Engineer: Which surface of the target does this nanobody cover? The target is the ribonuclease VapC from Pseudomonadota.

Target sequence: MPWGWRHAACLAERSSVPGAPTPYPCRDRRRHRSRAKRVGLIYLDANLLIYVVEEVPEFASRVTRRIEAVVRSGNERFAISPLVKMECLVGPVRSGDLALQGYFETFFLRLATLAMPEAVYRNGAILRARFGLRTPDALHLACAQHHGCQALWTNDERLTRAGLGLAKNILSDPA

Starting nanobody: DVQLQASGGGSVQAGGSLRLSCVASQNTISDALLGWYRQVPGSQRERVALIFKGDTKYAGSVEGRFTISRDNAKNSIYLQMNNLKPEDSAVYYCRALLLIEYWGQGTQVTVSS

The two are predicted to dock like this:
């Protein structure tokens, strides 16, 4: 109820509760199957949000259509991190465009914001070392992995290659 | 689901004025990026004016002649168009962008010389 994403989609729920219900249980027990479980999360790279909000030609409508399809299906929800917010806000802050900054902030309220604990940064170092990613890209990927996102949507081929199937360049197809 | 209903178009002589209106079916547009766009046959839609809360932006070709405004109590967006020119002739569409974009059905503006 976290309206929107209240259940700890933003936190790695560790249950140090003894008896966490997985001791090789019967299959059906885990009801889990749970539906109570979280809705799938799609992490959005900052560039995609910038394309939509600033109406970048050729890309804005393509990204908007994909977002709309997900929202209308109800099967997944979109997520970002404080890093995505920061990257989106650099332009408006630099130009002093308070209206655009305010619009981005309002847009962010429609999305889940995922936490970035130290574990994300430690994994980001590994990803950066292994794949030559820039620090922001490594952190986006690490954050998406940490929270179990179903996908990371991006327009960046380098991030797509490092993501091992998690990161998807949703703009690689012709328009 | 938000629906937008545009109206106020028509025919007018160059130099005249028109006021376009766009009414939303729900009051959830107060946080949206709102705008008016126009399209002539064979071209892509072009951005005419934007408003977010109280801040506005205009295409250079209409600045000083057009004024976008909103009335949250009426869930409405307006475009006051003054000193109209033949090149302003187009179908005008209102748009609301939140997570999903919503478009009005369009209203024709025709400016004769």

Analyst: It covers a mostly helical patch, where the target's I67, A99, Y103 and F107 offer nonpolar surface among the charged E55, E68, R72, D97 and R110. Numbering runs sequentially along each chain, with no antibody scheme. Every structure and binding outcome here is a computer prediction, not a measurement.

Engineer: The first step is E101Q, in the binder's CDR3. What happens?

Analyst: Predicted binding is about the same. Glutamate and glutamine both rest against the target's T64, so that contact seems not to need a charge. The starting sequence remains the working design.

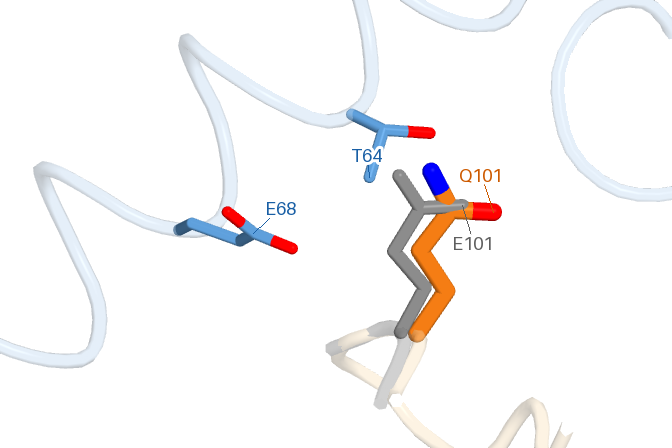
E101Q is shown near target T64 and E68, with the old side chain gray, the new one orange and target residues blue. The close-ups each come from a single predicted structure, whose polar contacts are dashed; the discussion ignores those that don't recur across predictions.

Engineer: What about T28Q+R95Y, in CDR1 and CDR3?

Analyst: That pair is predicted to bind far worse and is dropped. Binder T28 has no stable contact to lose, whereas R95 forms a salt bridge with target E55, which tyrosine cannot make. Losing the arginine is the likelier cause, but the mutations come together and the variant has no reliable placement to inspect.

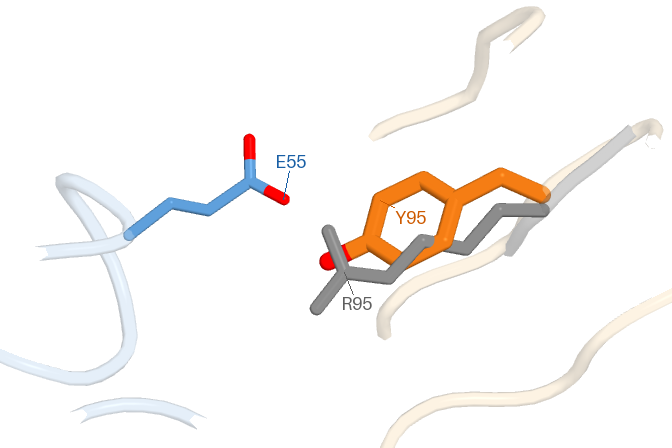
R95Y is shown by target E55, with the variant overlaid on the working design's pose.

Engineer: And D55S+R95G+L97Y, across CDR2 and CDR3?

Analyst: It is predicted to bind far worse, with no dependable docking. In the working design, binder D55 lies against target A99, R95 pairs with target E55, and L97 meets target Y103 through packing and a backbone hydrogen bond. Glycine removes the charged side chain and tyrosine may crowd the leucine's space, though neither effect is isolated.

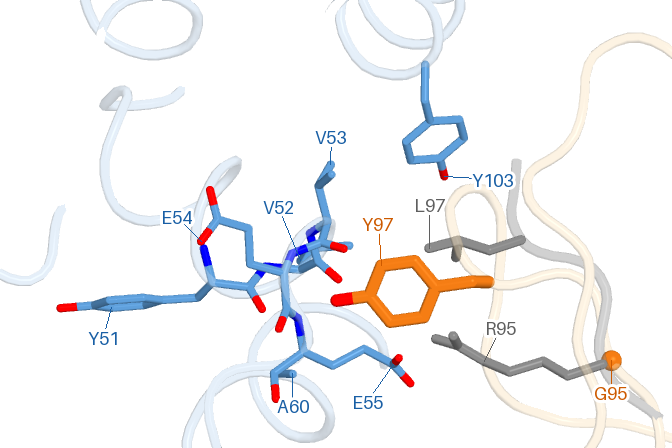
L97Y and R95G are overlaid on the working design's pose, near target V52, V53, E55 and Y103.

Engineer: How does F52I+D55M, within CDR2, fare?

Analyst: It is predicted to bind about as well, and is not kept. Isoleucine covers target G102 and Y103 as phenylalanine does, while methionine reaches target L98 as well as A99. Binder R47 gains packing against target E55, but binder D31 leaves target T106 and binder L97 loses its hold on Y103. The gains and losses may cancel.

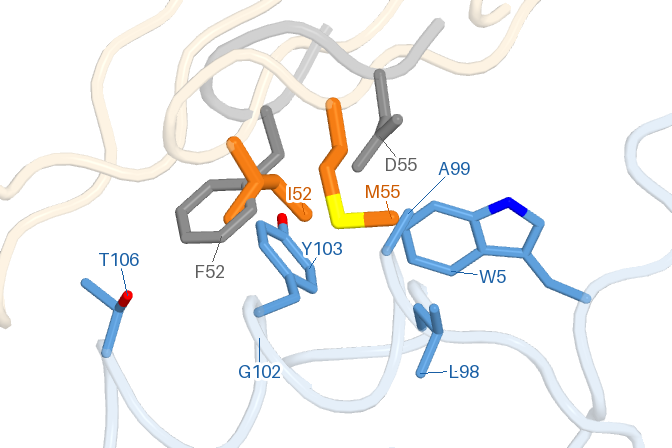
F52I+D55M is shown with target L98, A99, G102, Y103 and T106.

Engineer: What comes of T28D+D31Q+I100D, in CDR1 and CDR3?

Analyst: The variant is predicted to bind worse, and it sits differently. Binder I100 lies against target E68, V71 and R72, while aspartate there only grazes R110. A short acid plausibly suits neither the valine nor the glutamate. Binder Q31 merely brushes target T106 and L109, where D31 packs against T106, and position 28 still has no lasting contact.

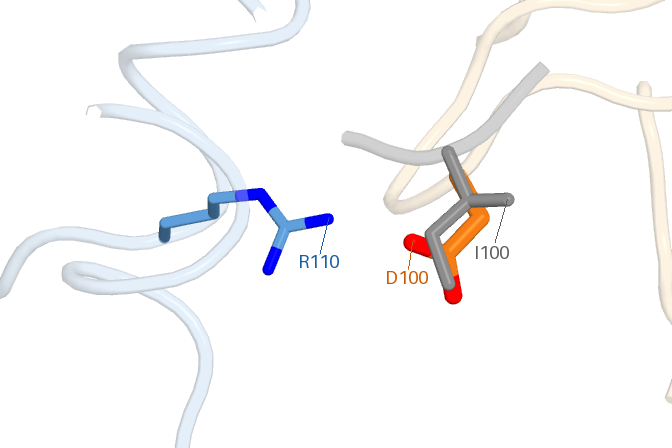
I100D is shown near target R110, with the old binder overlaid on the new pose.

Engineer: What about L33G+L97W, in those same loops?

Analyst: Predicted binding is far worse, and no clear arrangement emerges. Both binder leucines lean on target Y103. Removing one side chain and enlarging the other could spoil the fit around that ring, though either mutation might suffice.

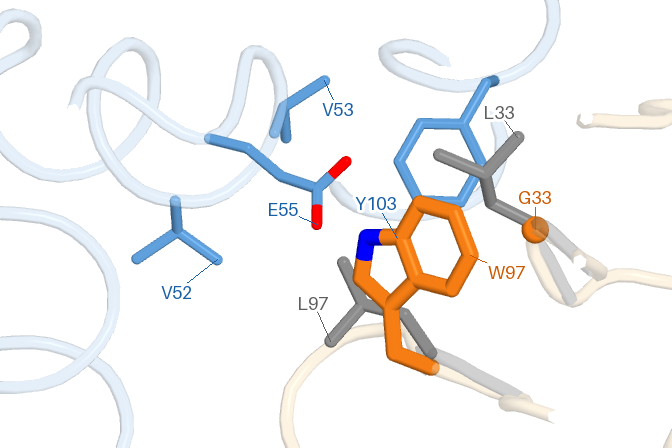
L33G+L97W is overlaid on the working design's pose, beside target V52, V53, E55 and Y103.

Engineer: And F52Q alone?

Analyst: This one is predicted to bind worse, and its placement is uncertain. Binder F52 covers target G102 and Y103. Glycine leaves a helix surface exposed, and a flexible, polar glutamine probably covers it less well than a ring or the earlier isoleucine.

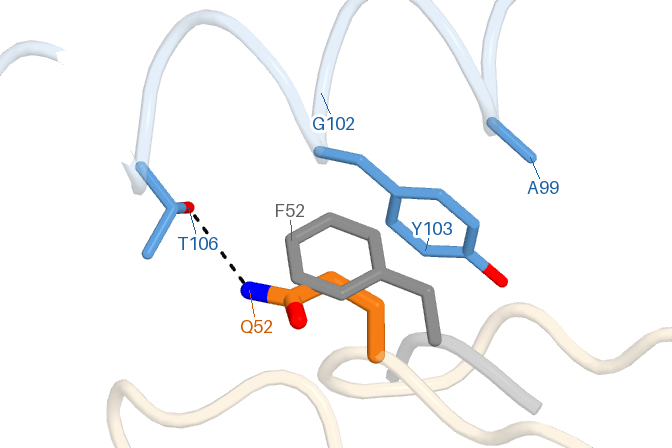
F52Q is shown with target A99, G102, Y103 and T106.

Engineer: What does A32P+L50F do, in CDR1 and CDR2?

Analyst: It is predicted to bind far worse, without a trustworthy pose. Binder A32 only skims target Y103 and L50 has no consistent contact, so the contacts do not explain this. Proline might distort the loop, or phenylalanine crowd its neighbours.

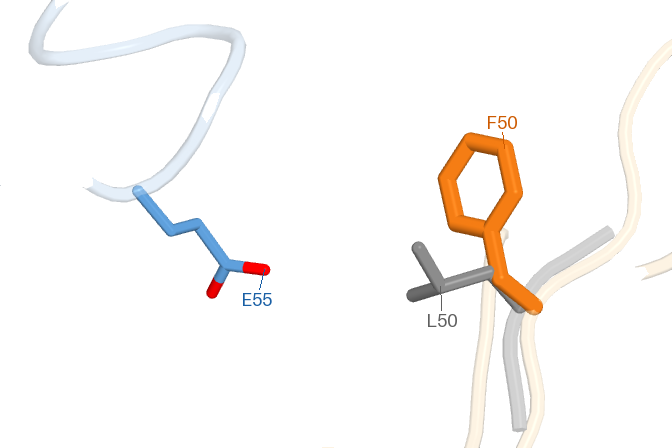
L50F is shown near target E55, with the variant overlaid on the working design's pose.

Engineer: How about F52M+K57Y+L99I, in CDR2 and CDR3?

Analyst: Far worse binding is predicted, and the variant finds no settled position. It removes the ring over target G102 and Y103, and binder K57's salt bridge to target D97. It also reshapes binder residue 99, which nestles among target I67, V71, F107 and R110. Any of these could matter. The working design is still the starting sequence.

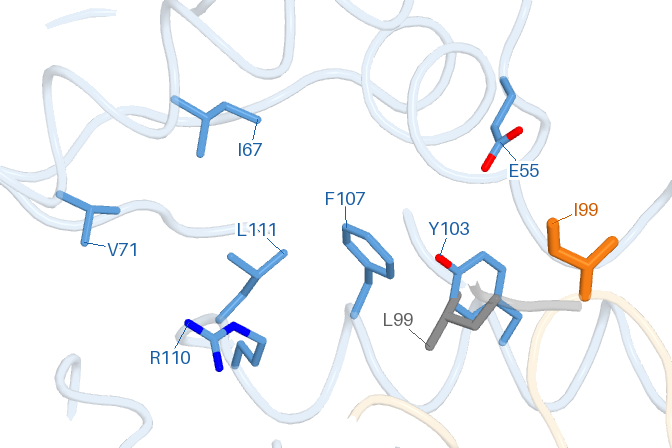
L99I is shown among target I67, V71, Y103, F107 and R110.

Engineer: What happens with T28D+L99G, in CDR1 and CDR3?

Analyst: It is predicted to bind better and becomes the working design. The leucine's packing disappears, the pose shifts, and binder G99 makes a backbone hydrogen bond to target Y103. Glycine's small size and flexibility may let the main chain approach. Binder D28 has no steady partner, though its contribution cannot be excluded.

Elsewhere, binder D31 trades target T106 for a salt bridge with R110, D55 reaches target L98, and K57 hydrogen bonds to the backbone of target S95. The binder's framework loses the D1 salt bridge to target R72 and the Y37 hydrogen bond to target E55.

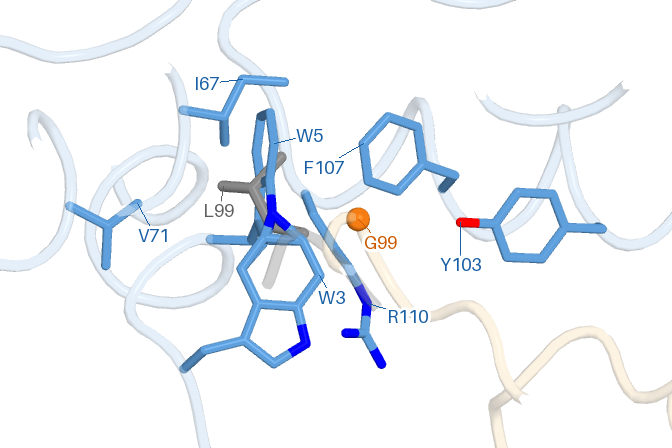
L99G is shown with target W3, I67, V71, Y103, F107 and R110.

Engineer: From there, what about F52H+D55N in CDR2?

Analyst: The pair is predicted to bind far worse and is set aside. Histidine keeps target A99, G102 and Y103 and adds a hydrogen bond to the Y103 backbone, but loses T106. Asparagine keeps target L98 and A99. As the pose shifts, binder K57 loses its bond to target S95, and the binder's framework W103 leaves target E55. Those losses may outweigh the new bond.

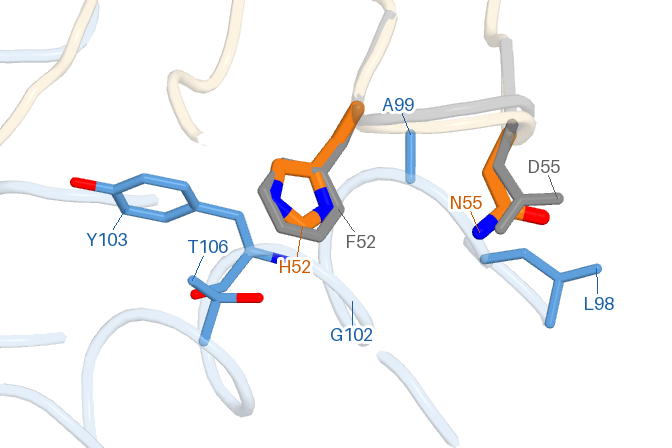
F52H+D55N is shown by target L98, A99, G102, Y103 and T106, with the old binder overlaid on the new pose.

Engineer: And A32Y, in CDR1?

Analyst: This is predicted to bind better, so it joins the working design. Alanine skims target Y103 and tyrosine only grazes target W3, suggesting an indirect benefit. Binder D31 regains target T106, and R95 exchanges a hydrogen bond to the target's V53 backbone for a salt bridge with E55. Binder E101 also comes close to E55, a potentially repulsive pairing.

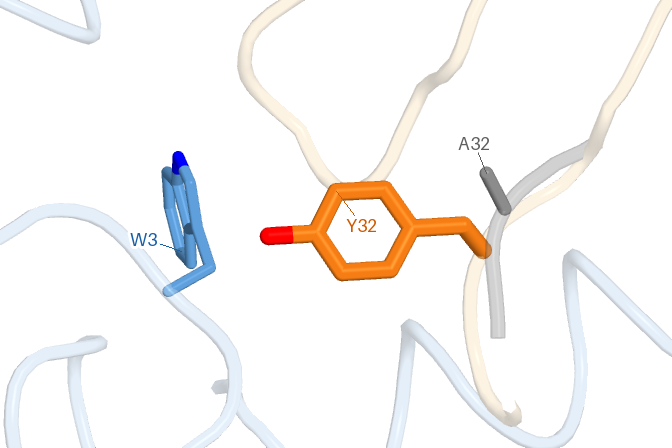
A32Y is shown beside target W3.

Engineer: What does L50F+G99S+I100M give, across CDR2 and CDR3?

Analyst: It is predicted to bind far worse. Binder S99 lacks glycine's bond to target Y103 and only brushes T64, I67, F107 and R110. Methionine keeps target E68 but swaps W3 and V71 for T64, while binder position 50 stays marginal and D31 loses target T106. New hydrogen bonds, from binder L98's backbone to target Y103 and binder E101 to the target's S61 backbone, apparently do not compensate. No single mutation can be blamed.

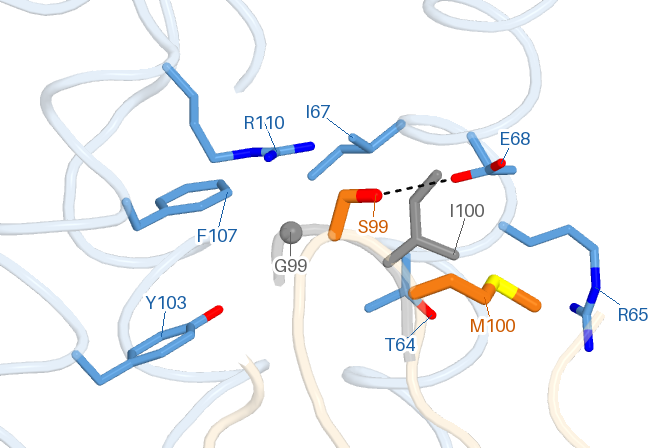
G99S and I100M are shown with target T64, I67, E68, Y103, F107 and R110.

Engineer: How about L98F, in CDR3?

Analyst: Predicted binding is far worse, so leucine stays. It lies against target W3 and R110, whereas phenylalanine contacts F107 and R110. The larger, rigid ring may fit poorly here, though that exchange hardly explains so large a drop.

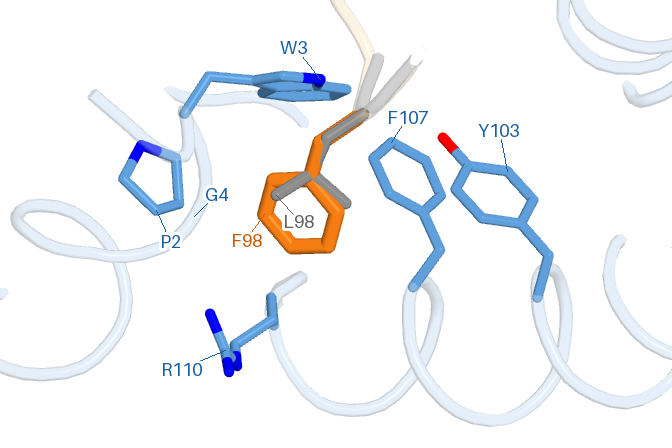
L98F is shown near target P2, W3, F107 and R110.

Engineer: And F52H+D55N+E101Q, in CDR2 and CDR3?

Analyst: Together they are predicted to bind better, and all are kept. Binder H52 again gives up target T106 and bonds to the Y103 backbone, while N55 holds target L98 and A99. Binder Q101 still rests on target T64, losing hydrogen bonds to S61 and T64 but also the like-charge encounter with E55. Binder R95 trades its salt bridge for a bond to the target's V53 backbone, binder L98 gains target P2, and Y37 leaves target E55.

Relieving repulsion may help. However, the CDR2 pair now has both Y32 and Q101 alongside it, so the reversal cannot be assigned to E101Q alone.

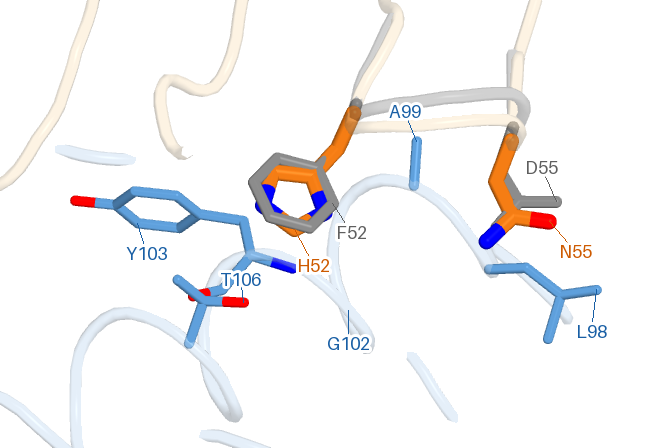
F52H and D55N are shown with target L98, A99, G102, Y103 and T106.

Engineer: Which design comes out best overall?

Analyst: The one carrying T28D+A32Y+F52H+D55N+L99G+E101Q. It is predicted to bind far better than the start, with a confidently modelled interface.

Final sequence: DVQLQASGGGSVQAGGSLRLSCVASQNDISDYLLGWYRQVPGSQRERVALIHKGNTKYAGSVEGRFTISRDNAKNSIYLQMNNLKPEDSAVYYCRALLGIQYWGQGTQVTVSS

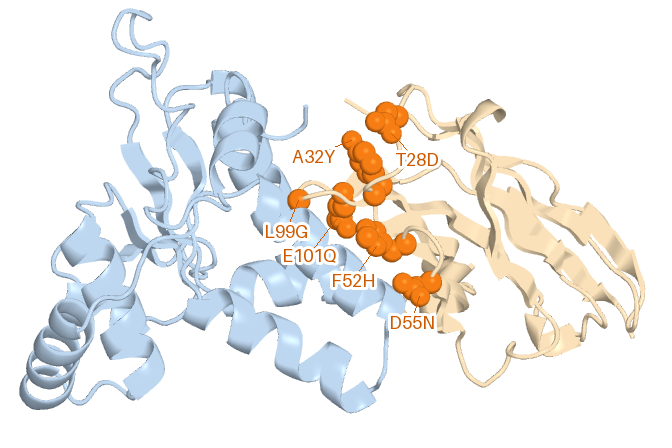
The whole final complex is shown with the target pale blue, the binder pale orange and side chains that differ from the start as orange spheres.

Engineer: So what does this target want from a binder?

Analyst: The predictions favor surrounding target Y103 with binder leucines at 33 and 97, a ring at 52, and a glycine at 99 whose backbone can hydrogen bond to it. They favor aliphatic side chains beside that glycine: L98 against target P2, F107 and R110, and I100 against target I67 and E68. Among the binder's polar residues, D31 pairs with target R110, and R95 reaches the target's V52 and V53 backbone while lying against E55. Neutral amides suit binder positions 55 and 101 in the final combination.

The clearest things to avoid in the binder are phenylalanine at 98 and glutamine at 52, each tested alone. Replacing R95, putting aromatics at 50 or 97, and placing an acid at 100 are disfavored only as parts of combinations. Context matters too, since H52 with N55 is predicted to bind worse in one setting and better in another.